# Designing a minibinder against XisI

The XisI protein of Cyanophyceae presents a binder with a mixed surface. Methionine, leucine and tryptophan side chains lie among polar groups and acidic residues, so a partner has to cover the greasy parts without leaving buried charges or hydrogen-bonding groups unsatisfied. Here an 82-residue minibinder takes on that problem, mainly with its first and fourth helices.

Every structure and binding outcome below is computed, with no measured affinity behind it.

Target sequence: MTKSSNYRQIIKKLLTGYYEMAVQGSINLNKIELDKLETDERLAFDEERDQYLWFCSGWEGKNRVRHINMYLQIKDSKIWVEEDNTDLWVVDDLLAAGIPKQDIVLGFHHPSKRAFTEFAPV

Starting binder: GKYYRYSNRFLLIMINLALNLLEKLKKKGKFNPELEAAYKLFKEYREQIVSGNFPKHFDRDERRAIARLARRYLKRLEEENQ

Predicted starting complex, target first:
């Protein structure tokens, strides 16, 4: 198994687990009418281009909801965290899965900031 | 604005799911003082998120800590409800 093939499976497993929790939790929110959100959680995995999204879309009343929860990609055999708009901090789960810090890029940082982190700048 | 709530949406989902599992245990008579304390704590967090006061009460590190706590209870509570 190649390094990228291993990373791909780790990413799919993590995002699928978060997605399943979110689907179950969204049903419970609607039952108690807490936000009255009419939204759907979505996964979109393009394994040929190594693009991995977990997002939600729908409506809050008449307002359009469109929100990326997490966006990861694999580029040059490293995992790029492009968006993490959750309080999970997906980097912690990547590290726990055995991915070394030098293979994680904080893509949500401008390139000039990445040298000041413990993660790979590219 | 309305969009700031979506940064806390998954945290709200996890907290509410934990509360639902705690309510199931309460109905089964399986509550103890620790679970009662967790129930009260998660209800307080839910209120703060839903009211829109969450950014005023919690910084990023506190939100991550709340998320980790919710995940630990979710795993435990799912096992205890089986």
């Amino acid at each position: 198994m190649t390094k990228s093939s291993n990373y791909r499976q780790i990413i799919k497993k993590l995002l699928t687990g978060y997605y399943e929790m979110a689907v179950q939790g969204s049903i419970n929110l609607n039952k108690i009418e807490l936000d009255k959100l009419e939204t759907d959680e979505r996964l979109a995995f393009d394994e040929e281009r190594d693009q991995y999204l977990w997002f939600c879309s729908g409506w809050e009343g008449k307002n359009r909801v469109r929100h990326i929860n997490m966006y990861l990609q694999i580029k040059d055999s490293k995992i790029w965290v492009e968006e993490d708009n959750t309080d999970l901090w997906v980097v912690d789960d990547l590290l726990a899965a055995g991915i070394p810090k030098q293979d994680i890029v904080l893509g949500f940082h401008h390139p000039s900031k990445r040298a000041f982190t413990e993660f790979a700048p590219v | 604005g309305k969009y700031y709530r979506y940064s806390n949406r998954f945290l709200l989902i996890m907290i509410n799911l934990a509360l639902n599992l705690l309510e199931k245990l309460k109905k089964k008579g399986k509550f103890n003082p620790e679970l009662e304390a967790a129930y009260k704590l998660f209800k307080e967090y839910r209120e703060q998120i839903v009211s829109g006061n969450f950014p005023k009460h919690f910084d990023r590190d506190e939100r991550r800590a709340i998320a980790r706590l919710a995940r630990r209870y979710l795993k435990r509570l799912e096992e205890e409800n089986q």

Each trial makes its swaps in the binder and is compared with the current lead, the best design so far.

## R46E

How is binding affected by R46E?

Prediction: It isn't, really. On binder helix 2, arginine only grazes the target's I32, while glutamate rests against its L34. The indifference to charge reversal suggests a peripheral position. The starting design remains the current lead.

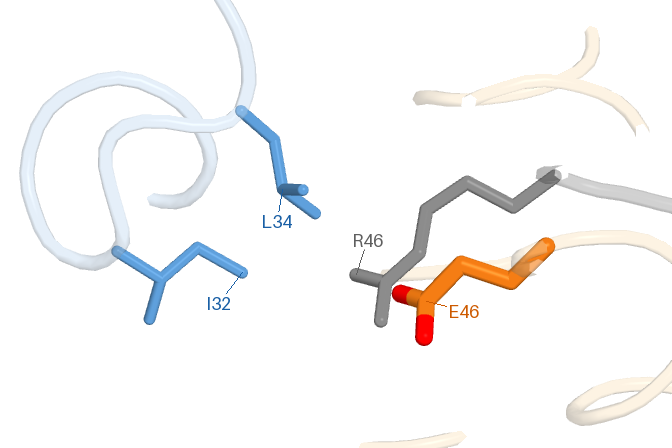
R46E near target I32 and L34, with the old side chain gray, the new one orange and target residues blue. Only one of the repeated predictions is pictured each time, with dashes for its possible hydrogen bonds; the text counts only contacts that most of the models share.

## L12F

What is the effect of L12F on binding?

Prediction: Negative. Leucine on helix 1 lies against the target's L29. Phenylalanine keeps that contact and reaches L34, and the binder gains contacts with target W89 and D92 elsewhere. These additions don't explain the decline, and the swap is dropped.

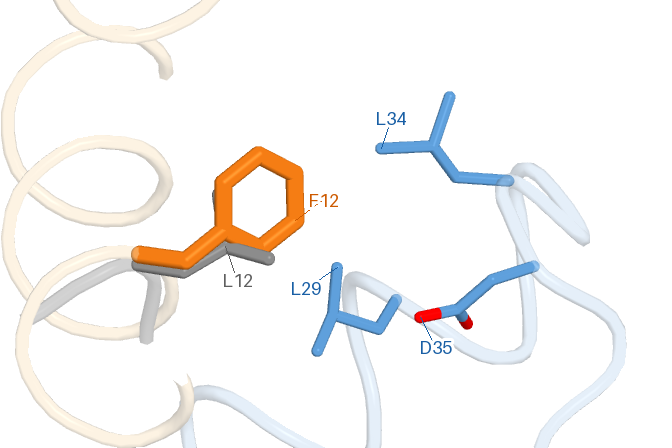
L12F beside target L29, L34 and D35.

## R64Q

With R64Q, does the binder hold the target any differently?

Prediction: Not really; same as before. Both side chains lie against the target's W89 from helix 4, so this contact apparently doesn't need a positive charge. Arginine stays.

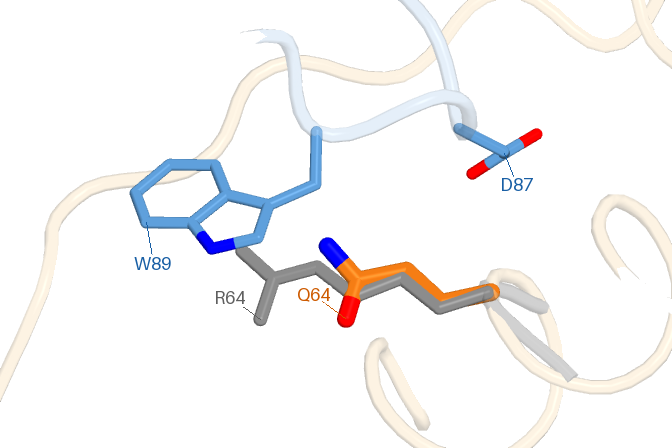
R64Q with target D87 and W89.

## N16R/L17E

Would N16R/L17E be a step backward?

Prediction: Yes, binding worsens. In the current lead, helix 1 brushes the target's N28, L29 and I32 with N16 and meets its Q24 with L17. The variant has no reliable placement. Charges may be unwelcome along this stretch, but either swap could be responsible, and neither is kept.

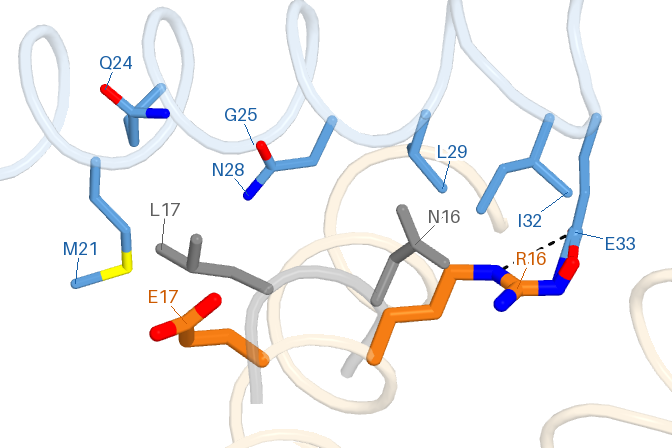
N16R/L17E with target Q24, N28, L29 and I32.

## L12V/R63L

How would L12V/R63L change engagement with the target?

Prediction: It weakens engagement. The binder adopts a different pose, with valine touching the target's I27 and L29. On helix 4, leucine forms no lasting contact where R63 had a salt bridge to target D87. That lost charge pair is a plausible cause, though the swaps aren't tested separately. Both are dropped.

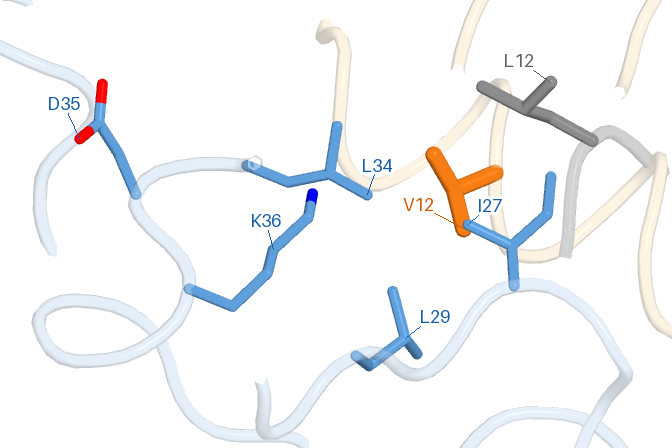
L12V, one of the paired swaps, near target I27 and L29.

## F10Y/M14W

What does F10Y/M14W do to binding?

Prediction: Very little. On helix 1, F10 nestles among the target's M21, A22, W54, T86 and L88. As the pose shifts, tyrosine keeps A22 and W54 and hydrogen-bonds to target E41 and N69. Tryptophan retains methionine's contacts with M21 and L88 and adds A22 and W54. This looks like an equivalent way to fill the hydrophobic patch, and the current lead stands.

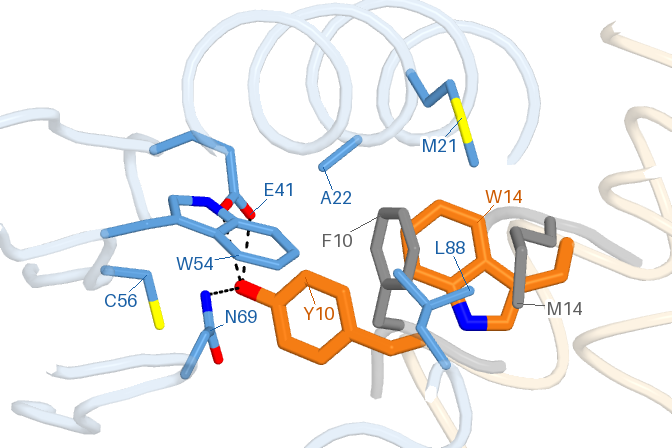
F10Y/M14W among target M21, A22, E41, W54, N69 and L88.

## R9F/R64H

How does R9F/R64H affect binding?

Prediction: Negatively. The swaps remove the arginines that hydrogen-bond to the target's S26 and lean on its W89, and no convincing pose emerges. Since position 64 tolerates glutamine, suspicion falls on R9F in helix 1, but histidine isn't cleared. Neither is kept.

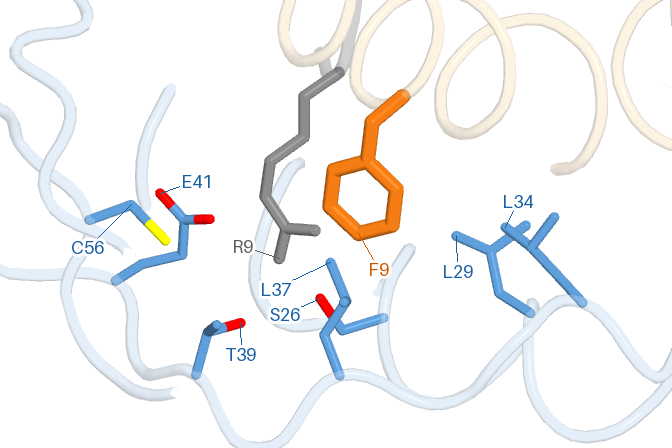
R9F, one of the paired swaps, near target S26, L37, T39 and E41.

## K2A

Does K2A alter the binder's hold?

Prediction: Not really. Lysine and alanine alike only skim the target's E60 from the binder's opening loop. A salt bridge appears between binder R64 and target D92 without evident benefit, so lysine stays.

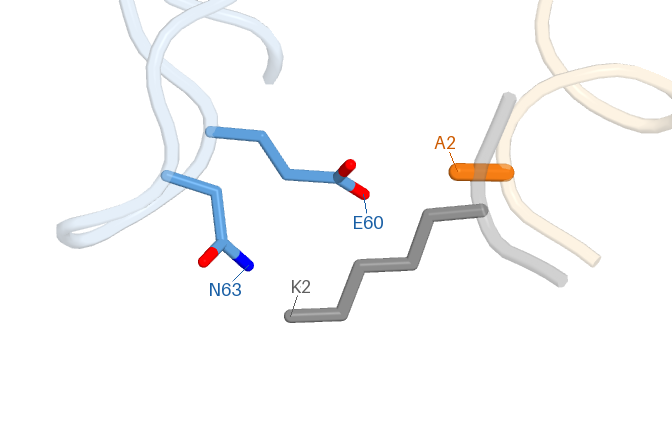
K2A near target E60 and N63.

## I13Q/N16V

Would I13Q/N16V set the binder back?

Prediction: No, it's a step forward. Glutamine preserves isoleucine's contacts with the target's A22 and G25 and adds hydrogen bonds to S26 and E41. Valine settles against target N28, L29 and I32, which asparagine only brushed. Elsewhere, binder N20, A67 and R71 gain contacts, while M14 loses target M21.

Helix 1 seems better matched, polar against polar at position 13 and greasy against largely greasy at 16. The credit can't be divided, and the pair becomes the current lead.

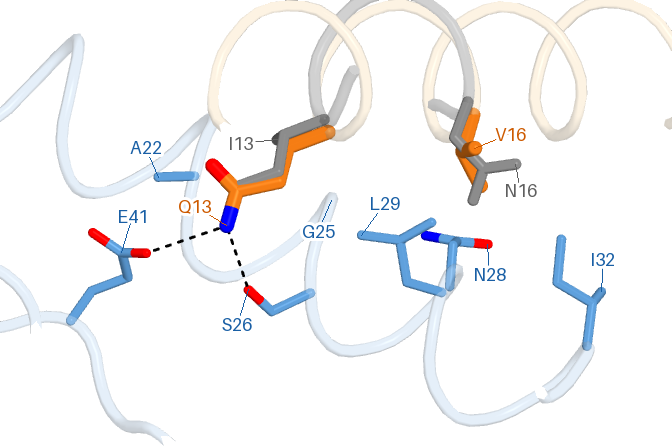
I13Q/N16V along target A22, G25, S26, N28, L29, I32 and E41.

## Q13R

How would Q13R change engagement?

Prediction: It weakens engagement sharply. Arginine might seem a natural partner for the target's E41, yet the variant has no dependable pose. It may be too long for the space by target A22 and G25, which accommodates isoleucine and glutamine. Q13 stays.

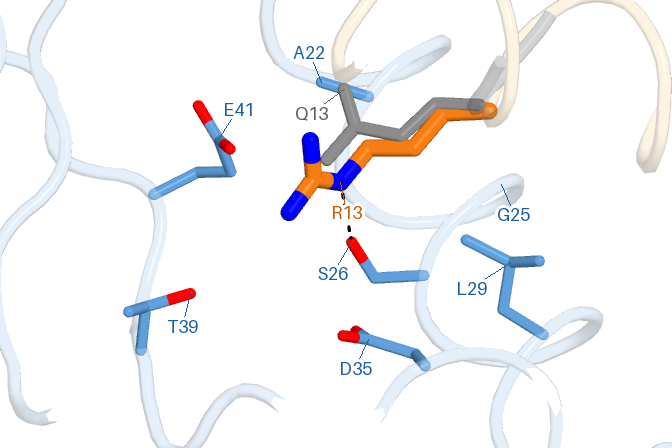
Q13R with target A22, G25, S26 and E41.

## R68Y

How is binding affected by R68Y?

Prediction: Very negatively. From helix 4, R68 forms a salt bridge with the target's D92 and a hydrogen bond to the backbone of its L88. With tyrosine, the binder can't be placed with confidence. A rigid, neutral ring probably can't replace this charged anchor, so arginine stays.

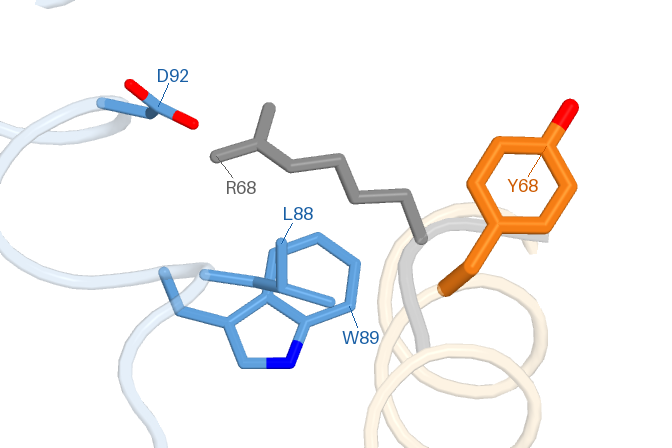
R68Y beside target L88, W89 and D92.

## Y6K/F10W

What is the effect of Y6K/F10W?

Prediction: Negative, and strongly so. Y6 on helix 1 hydrogen-bonds to the target's E60 and lies against V65 and H67, whereas lysine merely grazes H67 and N85. Tryptophan keeps target W54, T86 and L88 but gives up phenylalanine's contacts with Y18, M21 and A22. Binder L74 also loses M21. Either eroded aromatic contact could account for the fall, and both swaps are dropped.

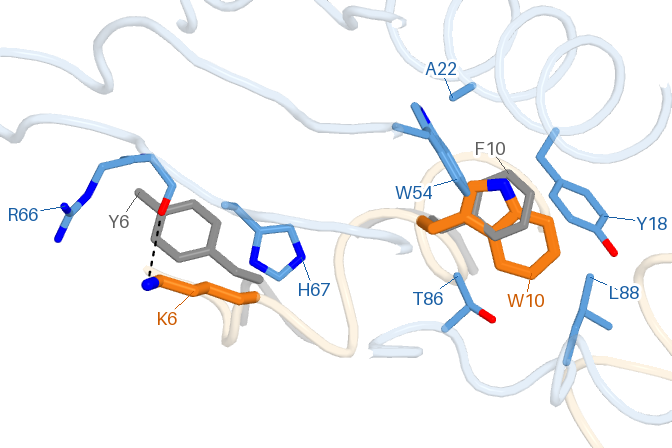
Y6K/F10W with target Y18, A22, W54, H67, T86 and L88.

## R9E/F10I

With R9E/F10I, does the binder hold on any differently?

Prediction: Yes, it loses much of its hold. In the current lead, R9 hydrogen-bonds to the target's S26 and T39 and forms salt bridges with D35 and E41. Glutamate would face those acids with a like charge, while isoleucine removes the ring from the hydrophobic patch. No trustworthy pose remains to distinguish these explanations, and neither swap is kept.

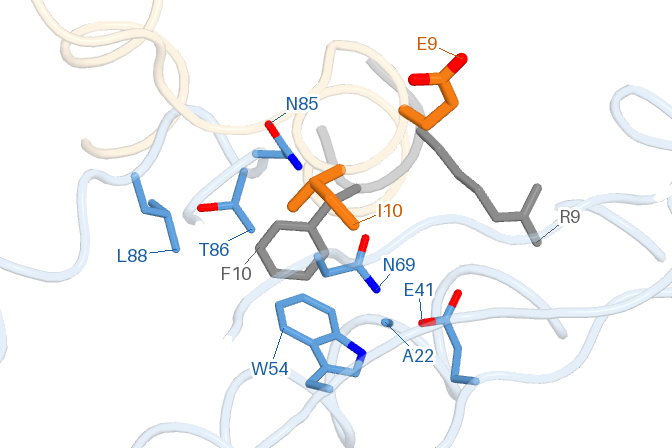
R9E/F10I laid onto the earlier design's pose, near target A22, E41, W54 and L88.

## Q13N

Would Q13N be a step backward?

Prediction: Yes, binding worsens greatly. Asparagine, one methylene shorter, touches the target's G25 and hydrogen-bonds to the backbone of A22, but loses S26 and E41. The contacts gained earlier by binder N20, A67 and R71 also vanish. With arginine failing too, this position seems to need the right reach as well as suitable chemistry. Glutamine stays.

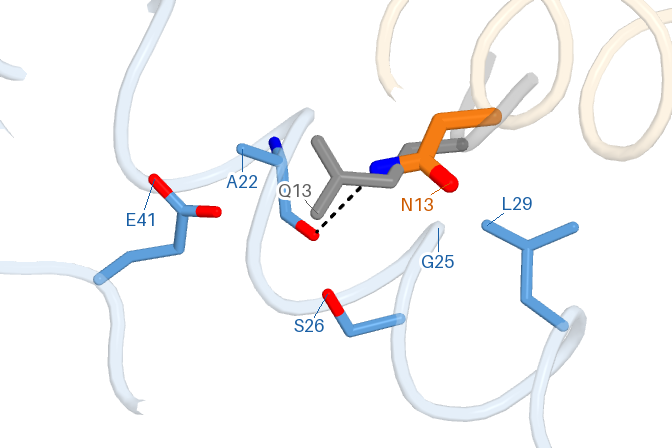
Q13N with target A22, G25, S26 and E41.

## S7K

How would S7K change engagement?

Prediction: It strengthens engagement. Serine on helix 1 skims the target's N85 and D87, and lysine makes similarly light contact, extending to T86. Nearby, binder N8 now hydrogen-bonds to D87 and L11 rests against it. The gain may be indirect, with a positive charge helping to seat the helix beside this acidic loop. S7K joins the current lead.

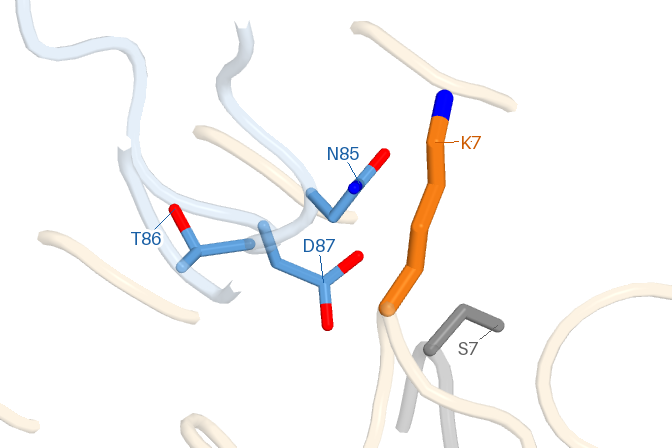
S7K near target N85, T86 and D87.

## L11K

How is binding affected by L11K?

Prediction: Negatively. Lysine keeps leucine's contact with the target's D87 and adds a salt bridge. Although binder R9 and L17 gain contacts, N8 loses its hydrogen bond to D87, V16 leaves target I32 and N20 leaves target N28. The new charge pair may come at the expense of helix 1's overall fit. Leucine stays.

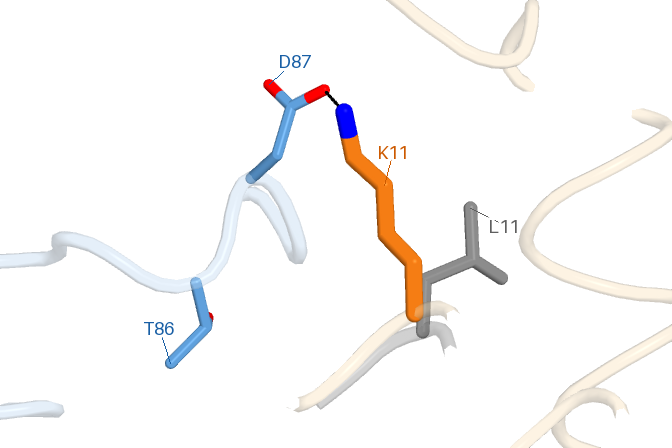
L11K beside target T86 and D87.

## G1S/Y4D

What is the effect of G1S/Y4D?

Prediction: Neutral. Neither position in the opening loop makes lasting contact with the target, before or after. Binder R5 gains a salt bridge to target E60 without apparent benefit, and the current lead is unchanged.

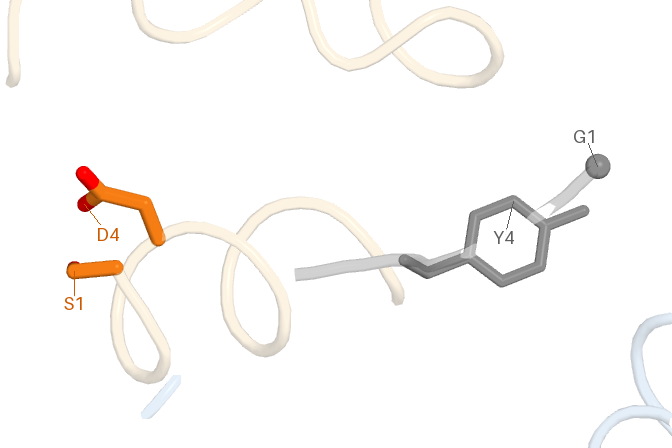
G1S/Y4D with the old binder laid onto the new pose and no target residue close enough to draw.

## What XisI asks of a binder

The best design carries S7K/I13Q/N16V. It is predicted to bind far better than the start, with a confidently modelled interface.

Final binder: GKYYRYKNRFLLQMIVLALNLLEKLKKKGKFNPELEAAYKLFKEYREQIVSGNFPKHFDRDERRAIARLARRYLKRLEEENQ

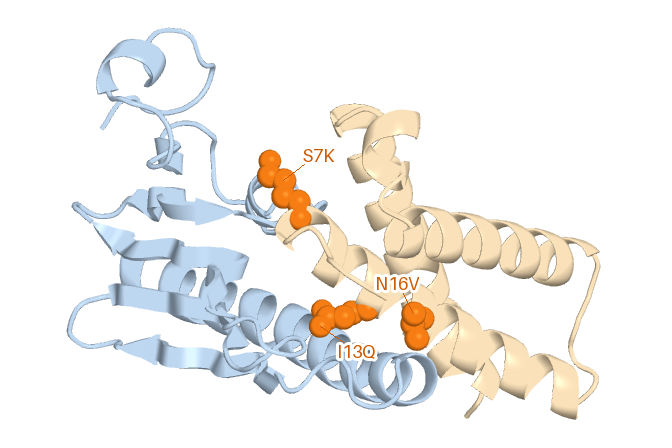
The final complex, with the target pale blue, the binder pale orange and side chains that differ from the start as orange spheres.

On helix 1, the predictions favor phenylalanine at position 10, against the patch around target M21, W54 and L88, though tyrosine does about as well when paired with M14W. They favor glutamine at 13 to reach target S26 and E41, accompanied by valine at 16 and leucine at 12 against target L29. Near target D87, lysine suits position 7 and leucine suits 11.

On helix 4, the modelled interface pairs binder R63, R68 and R71 with target D87, D92 and D93, respectively. Only R68 is tested alone, and tyrosine is a poor substitute. Positions 1, 2, 4 and 46 tolerate the swaps tried, as 64 does glutamine.

The predictions argue against arginine or asparagine at 13, phenylalanine at 12 and lysine at 11. Paired swaps also counsel caution about replacing Y6, R9 or R63, removing the ring at 10, or putting charges at 16 and 17. An extra contact, even a salt bridge, is no guarantee of better predicted binding.